The target is the bacterial Vegetative protein 12B.

Target sequence: MEKAILKSDLGLSPNNDGTVLRLSIPQPTEERRRELVKEVKKEAEEAKVAIRNIRRDANEELKKLEKSGEITEDDLRSYGEDVQAITDESIKRIDEIAKNKEAEIMEV

Starting binder: MSKKKFSTPVEAVELLNEAKKRVKKAFKALSDDDDDDSKKKRKKFAKAFMDGIDDAAEGLEEYLDEFE

Predicted starting complex, target first:
């Protein structure tokens, strides 16, 4: 699938190139920056939701493996701790990535 | 500020799909008993699982860098 094409790949201007800055073209303001921050938060939240779903699926699969005898009960606990630690760390990293980008966008 | 196009729906789906593929590989590592050493098997699982999840975080970071 091709990259999604956002409205106005030139930012705020329409494709009328003759009106670049003739006094009416608004530039990013605090208002616009807050809109971008909202998009960053949305994308970060979607990524965290995906990780939480992966964690749930992983835990369910580990239980199946233990019930089938492919791993022991001790393995189930140890792998489950790994799943939890890895997913918690990844969620924290996503929050940090988003927070840093939000700060970058709002920095003046 | 540099204006970049960003592709929210397509790239979010691709990040999720890549993470799921890596996690599925981690579960195959549990089922693929090539050694008796459970510590080695556990390390393989943790690495594959971590790689799958880290790709989602790196993908998000790369996507957000397009906002410059």
């Amino acid at each position: 699938m091709e990259k999604a094409i956002l409205k106005s790949d030139l930012g705020l201007s329409p494709n009328n190139d003759g009106t670049v800055l003739r006094l009416s073209i608004p530039q990013p303001t605090e208002e616009r920056r807050r809109e971008l921050v909202k998009e960053v938060k949305k994308e970060a939240e979607e990524a965290k939701v995906a990780i939480r779903n992966i964690r749930r699926d992983a835990n369910e699969e580990l239980k199946k493996l233990e019930k089938s005898g492919e791993i022991t009960e001790d393995d189930l606990r140890s792998y489950g701790e790994d799943v939890q630690a890895i997913t918690d760390e990844s969620i924290k990293r996503i929050d940090e990535i988003a927070k840093n980008k939000e700060a970058e966008i709002m920095e003046v | 500020m540099s204006k970049k196009k960003f592709s929210t729906p397509v790239e979010a789906v691709e990040l999720l799909n890549e993470a799921k593929k890596r996690v599925k590989k981690a579960f195959k590592a549990l089922s693929d008993d090539d050694d008796d050493d459970s510590k080695k098997k556990r390390k393989k699982f943790a690495k594959a699982f971590m790689d799958g999840i880290d790709d989602a975080a790196e993908g998000l970071e790369e996507y957000l860098d397009e906002f410059e």

All structures and binding outcomes here were predicted by computer rather than measured.

## Round 1

Phe45→Trp/Phe49→Trp greatly reduced predicted binding. In the parent sequence, on the binder's second helix, Phe45 lay against target Tyr79 and Val83, and Phe49 sat among target Ile54, Ala58, Val83, Ile86 and Thr87. The variant could not be placed reliably; the larger rings may have overfilled this hydrophobic patch.

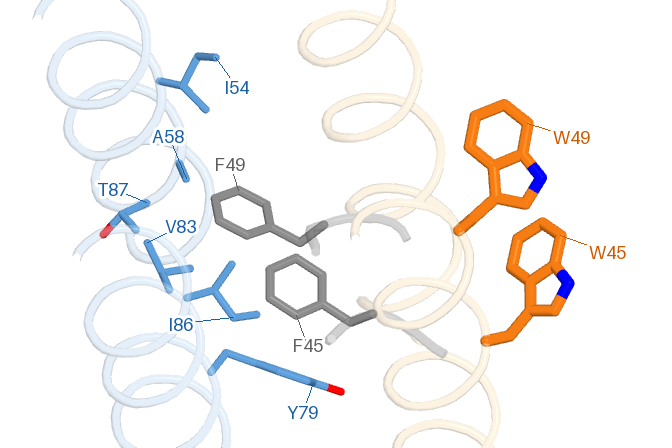
Phe45→Trp/Phe49→Trp overlaid on the parent pose near target Ile54, Tyr79 and Ile86, with old side chains gray, new ones orange and target residues blue. The close-ups each come from a single predicted structure, whose polar contacts are dashed; the text goes by what most predictions agree on, which may be fewer bonds.

## Round 2

Val10→Trp/Arg42→Val was expected to hurt badly, and left the pose uncertain. Binder Val10, in a loop, had no stable contact, but Arg42 had leaned on target Ser78 and Tyr79 and formed a salt bridge with Asp82. Valine lacks that reach and charge, a plausible cause.

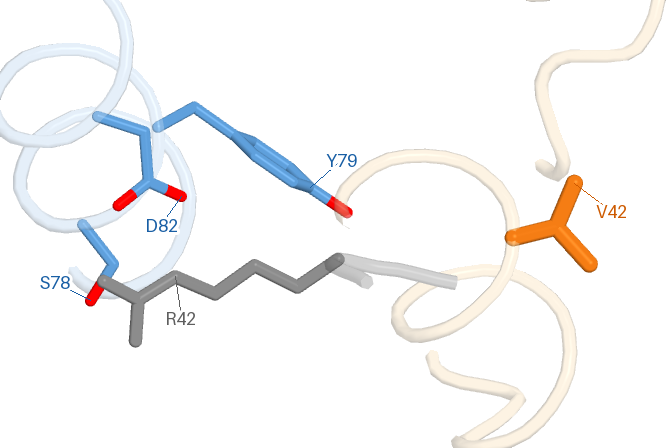
Arg42→Val overlaid on the parent pose beside target Ser78, Tyr79 and Asp82.

## Round 3

With Phe27→Val/Phe45→Pro, predicted binding was sharply reduced and no dependable pose emerged. Phe27, on the binder's first helix, had covered target Ala58, Glu61 and Leu62. Valine may have been too short there, while proline removed the ring facing target Tyr79 and could have kinked the second helix.

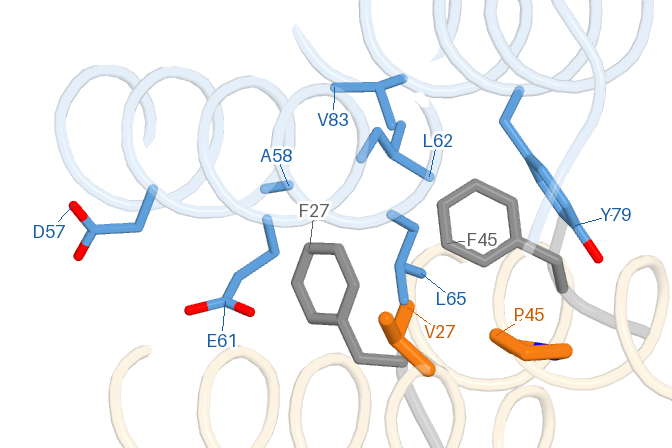
Phe27→Val/Phe45→Pro near target Ala58, Leu62, Tyr79 and Val83.

## Round 4

Ser7→Leu/Leu30→Lys greatly reduced predicted binding, with no reliable placement. The binder's loop residue Ser7 had made no lasting contact, whereas Leu30 had rested on target Leu65 and Tyr79. A charge probably suited those nonpolar neighbours poorly.

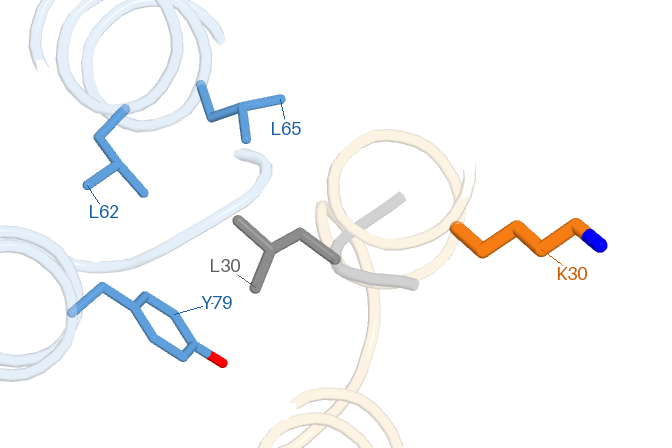
Leu30→Lys overlaid on the parent pose near target Leu62, Leu65 and Tyr79.

## Round 5

Lys20→Ile was expected to hurt. This first-helix binder lysine had only grazed target Ile54. Isoleucine might seem a natural partner, but the variant's pose was uncertain and the contacts offered no explanation.

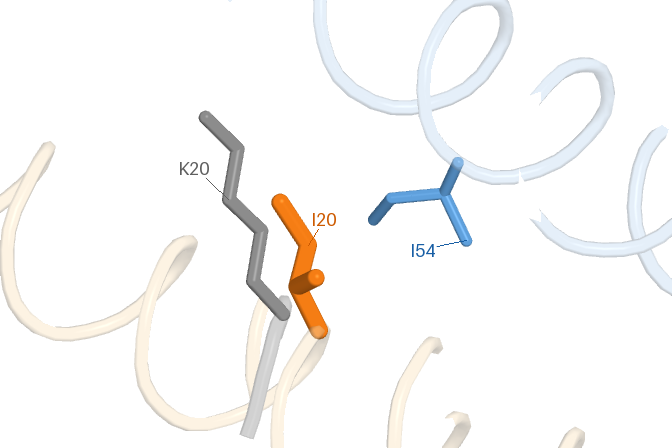
Lys20→Ile beside target Ile54.

## Round 6

Predicted binding was reduced by Glu11→Asp/Tyr63→Trp. Binder Glu11 had no regular partner, while Tyr63 had lain against target Glu43. Tryptophan's bulk may have fitted poorly, but without a trustworthy pose neither edit could be blamed.

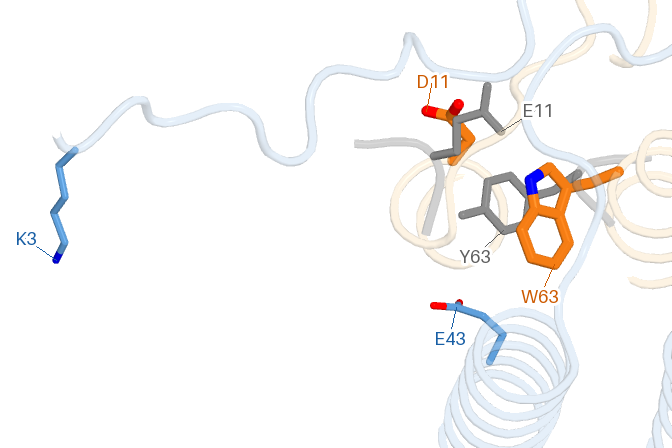
Glu11→Asp/Tyr63→Trp with target Lys3 and Glu43.

## Round 7

Met50→Ile/Ala57→Tyr reduced predicted binding and left the placement in doubt. On the binder's second helix, Met50 had touched target Ile86, and Ala57 target Arg93. Either a stiffer, branched side chain or a large ring could have disturbed that fit.

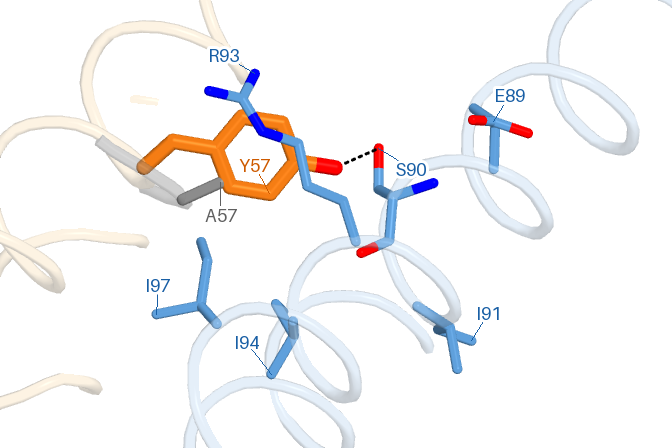
Ala57→Tyr near target Ser90, Arg93 and Ile94.

## Round 8

Gly59→Arg/Glu68→Gln improved predicted binding and became the parent sequence. Binder Gly59 had no stable contact and the terminal Glu68 only brushed target Lys101; neither replacement found a steady partner. Elsewhere, binder Arg42 gained packing against target Asp82, and binder Leu30 lost target Leu65.

The contacts did not explain the gain. Replacing glycine may have steadied the helix, or the more positive charge may have suited the target's acidic surface.

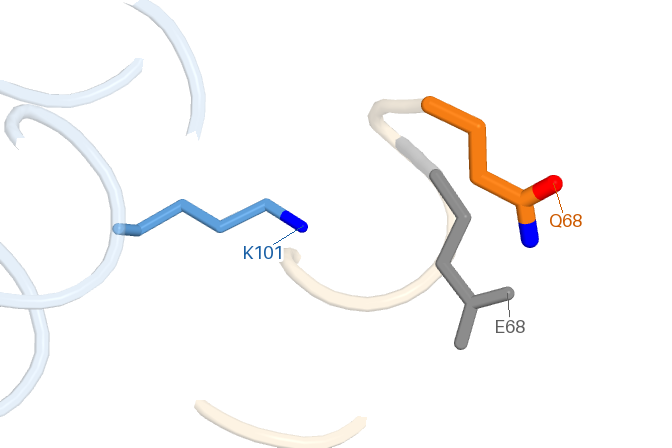
Glu68→Gln near target Lys101.

## Round 9

Lys3→Ser/Phe67→Lys was expected to hurt. Binder position 3 stayed out of steady contact. Phe67 had covered target Glu39 and Val40 and made a backbone hydrogen bond to Lys101; the lysine kept only Glu39, adding a salt bridge. That charge pair apparently could not replace the ring's nonpolar contact.

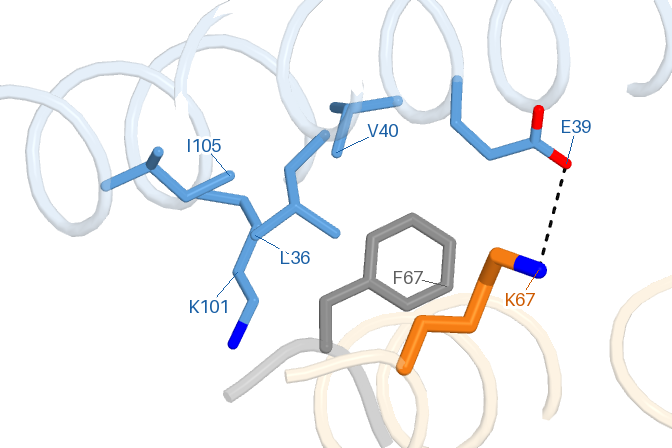
Phe67→Lys near target Glu39, Val40 and Lys101.

## Round 10

On its own, Ile53→Gln reduced predicted binding. The binder's isoleucine had nestled among target Ile51, Ile54, Ile86 and Thr87. Glutamine reached Ser90 but gave up Ile54 and Thr87, and binder Phe49 also lost Thr87. A polar amide was probably a poor match for this isoleucine-rich surface.

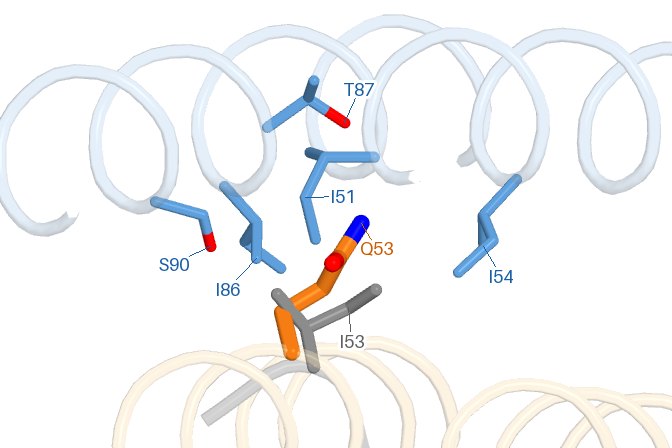
Ile53→Gln among target Ile51, Ile54, Ile86 and Ser90.

## Round 11

Phe27→Glu/Ala46→Ser greatly reduced predicted binding, and no pose was convincing. Glutamate put a negative charge where the binder's ring had met target Ala58, Leu62 and the likewise negative Glu61. That seemed the likelier cause, though binder Ala46 had also been in contact, with target Asp82.

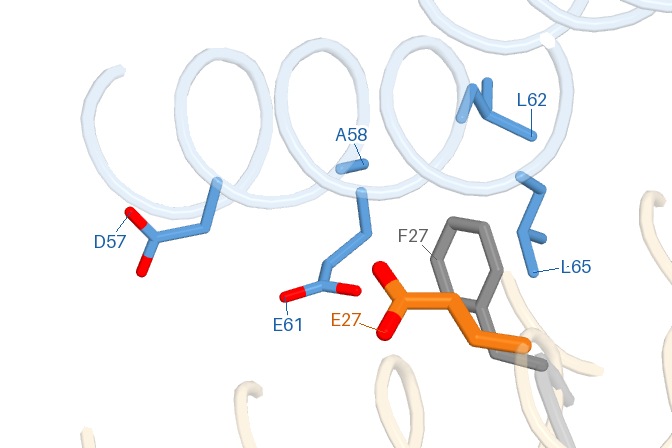
Phe27→Glu near target Ala58, Glu61 and Leu62.

## Round 12

Predicted binding was reduced with Ala57→Tyr/Tyr63→Arg. Where binder Ala57 had touched only target Arg93, tyrosine added Ile94 and hydrogen-bonded to Ser90. Arg63 swapped packing on target Glu43 for a salt bridge.

However, binder Val23 lost target Ile54, and binder Ile53 lost target Ile86. The bulky tyrosine may have displaced the central packing, which would also fit round 7.

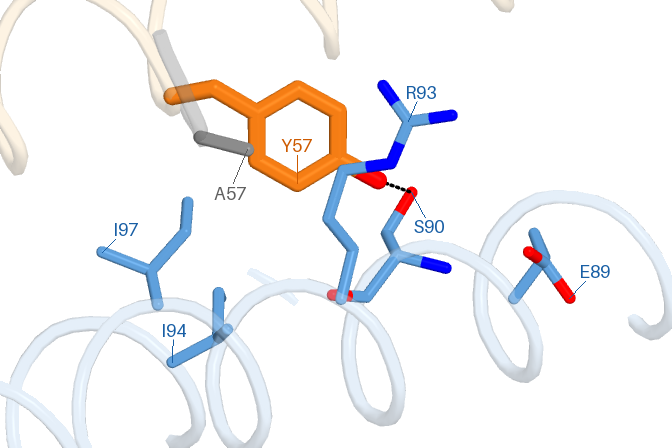
Ala57→Tyr beside target Ser90, Arg93 and Ile94.

## Round 13

Asp54→Val was expected to hurt. The binder's aspartate had been in marginal contact with target Arg93, and valine made no stable contact. Even a loose attraction between opposite charges may have been useful.

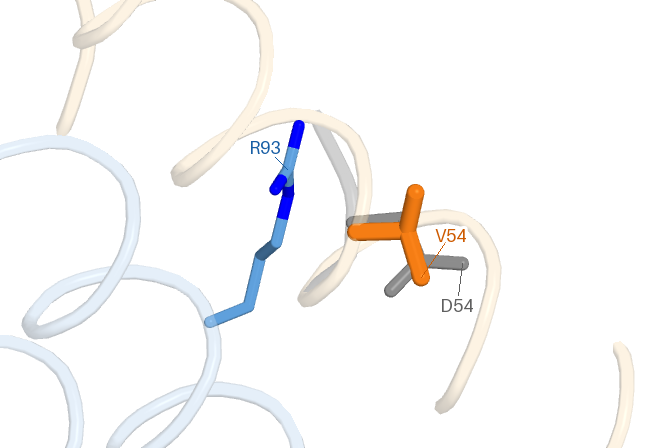
Asp54→Val near target Arg93.

## Round 14

Phe27→Leu/Ala57→Val greatly improved predicted binding and was carried forward. Binder Leu27 kept the ring's partners, target Ala58, Glu61 and Leu62, while Val57 retained target Arg93 and added Ile94. Binder Leu16 gained target Ala47 and Ile51, and binder Leu30 regained target Leu65, although binder Leu60 and Leu64 lost packing on target Glu43 and Lys101, respectively.

Medium-sized hydrophobic side chains may have let the helices settle better, but neither edit was tested alone.

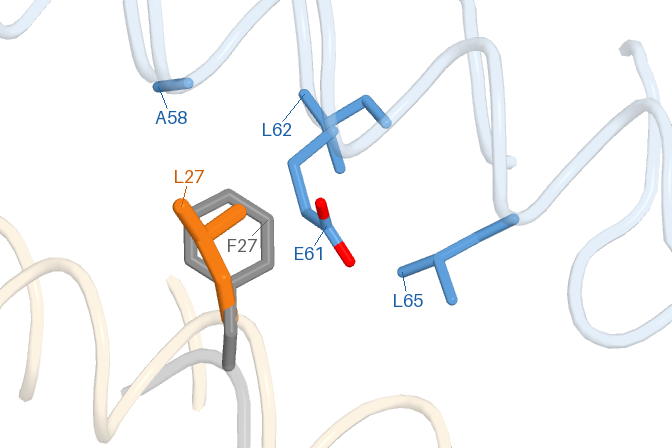
Phe27→Leu beside target Ala58, Glu61 and Leu62.

## Round 15

Val23→Tyr/Ile53→Val reduced predicted binding. Binder position 23 left target Ile54 to hydrogen-bond with Asp57 and the backbone of Ala58. The shorter Val53 kept target Ile51 and Ile86 but also lost Ile54. Uncovering that isoleucine probably cost more than the hydrogen bonds returned.

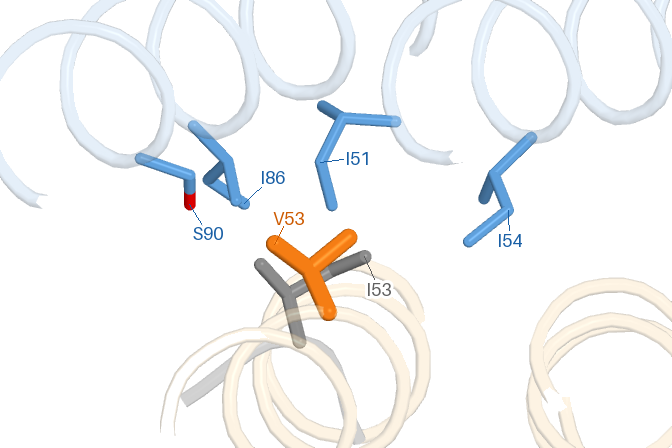
Ile53→Val near target Ile51, Ile54 and Ile86.

## Round 16

Phe45→Leu/Gln68→Glu was expected to hurt severely, and its pose was unreliable. Leucine removed the binder's aromatic contact with target Tyr79 and Val83. Gln68 had only skimmed target Leu36 and Ile105, but changing it undid part of round 8, so either edit could have contributed.

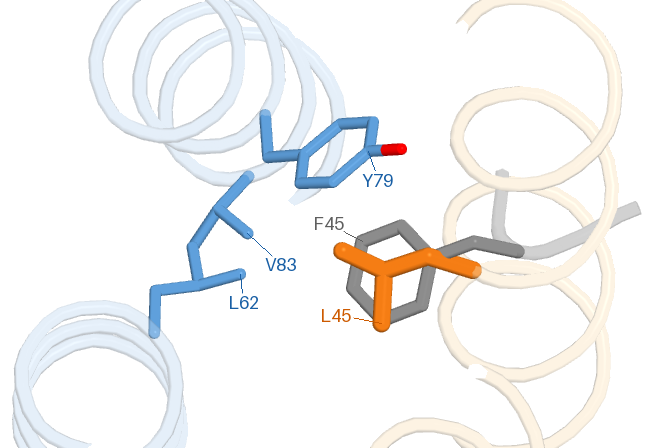
Phe45→Leu near target Leu62, Tyr79 and Val83.

## Round 17

Lys41→Arg improved predicted binding and joined the parent sequence. Early in the binder's second helix, the lysine had scarcely reached target Tyr79, whereas arginine formed a salt bridge with target Asp75. Its longer reach and broad charged tip probably made that pairing possible.

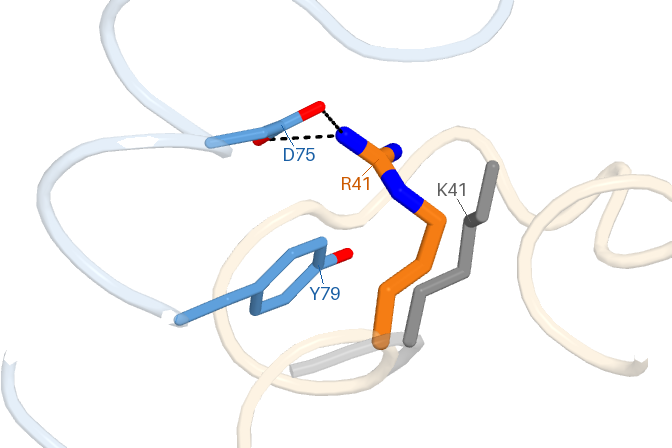
Lys41→Arg near target Asp75 and Tyr79.

## Round 18

Ile53→Leu/Glu58→Asp left predicted binding essentially unchanged and was not kept. Binder Leu53 held target Ile54 and gained Thr87 but lost Ile51 and Ile86, while binder Phe49 lost target Ile54. Binder Asp58 turned a faint contact with target Arg93 into a salt bridge, perhaps offsetting the thinner packing.

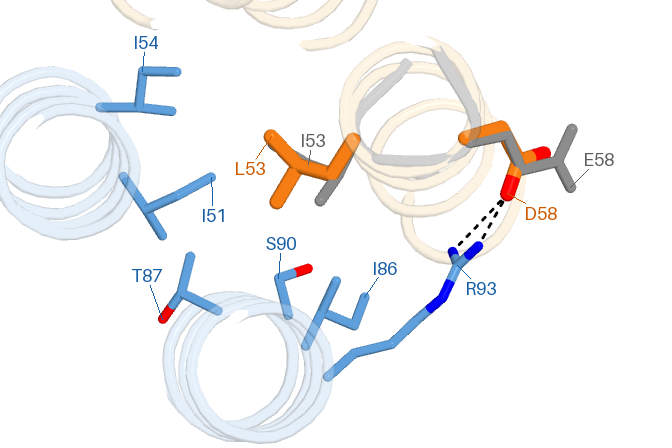
Ile53→Leu/Glu58→Asp near target Ile51, Ile54, Ile86 and Arg93.

## What the predictions favor

The best design came from round 17 and carried Phe27→Leu/Lys41→Arg/Ala57→Val/Gly59→Arg/Glu68→Gln. Its predicted binding was greatly improved over the start, with a confidently modelled interface.

Final binder: MSKKKFSTPVEAVELLNEAKKRVKKALKALSDDDDDDSKKRRKKFAKAFMDGIDDAVERLEEYLDEFQ

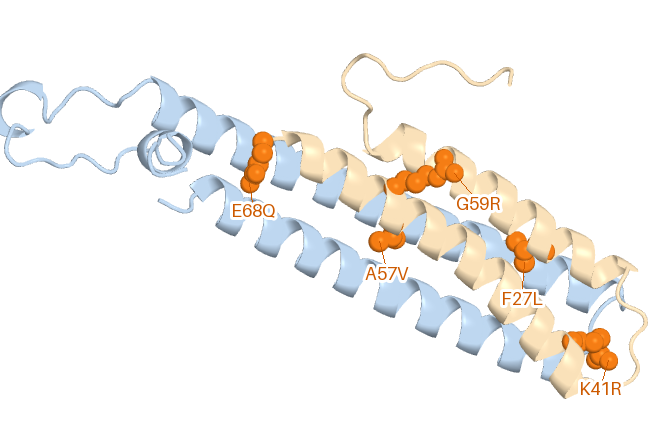
The final complex, with the target pale blue, the binder pale orange and side chains that differ from the start as orange spheres.

The predictions favored a closely fitted hydrophobic centre, with binder Leu16, Val23, Phe49, Met50 and Ile53 along target Ile51, Ile54 and Ile86. Toward one end, binder Leu27, Leu30 and Phe45 covered target Leu62, Leu65, Tyr79 and Val83. Toward the other, binder Val57 and Leu60 met target Ile94, and binder Leu64 and Phe67 met target Val40. At the edges, complementary charges were favored: binder Arg41 with target Asp75, Arg42 with target Glu81 and Asp82, and Asp54 with target Arg93.

With the caution that most edits came in pairs, the predictions argued against polar or charged side chains at binder positions 27, 30, 53 and 67, tyrosine at 23 or 57, and replacing Phe45 or Phe49. New hydrogen bonds and salt bridges looked most useful when they left the hydrophobic packing intact.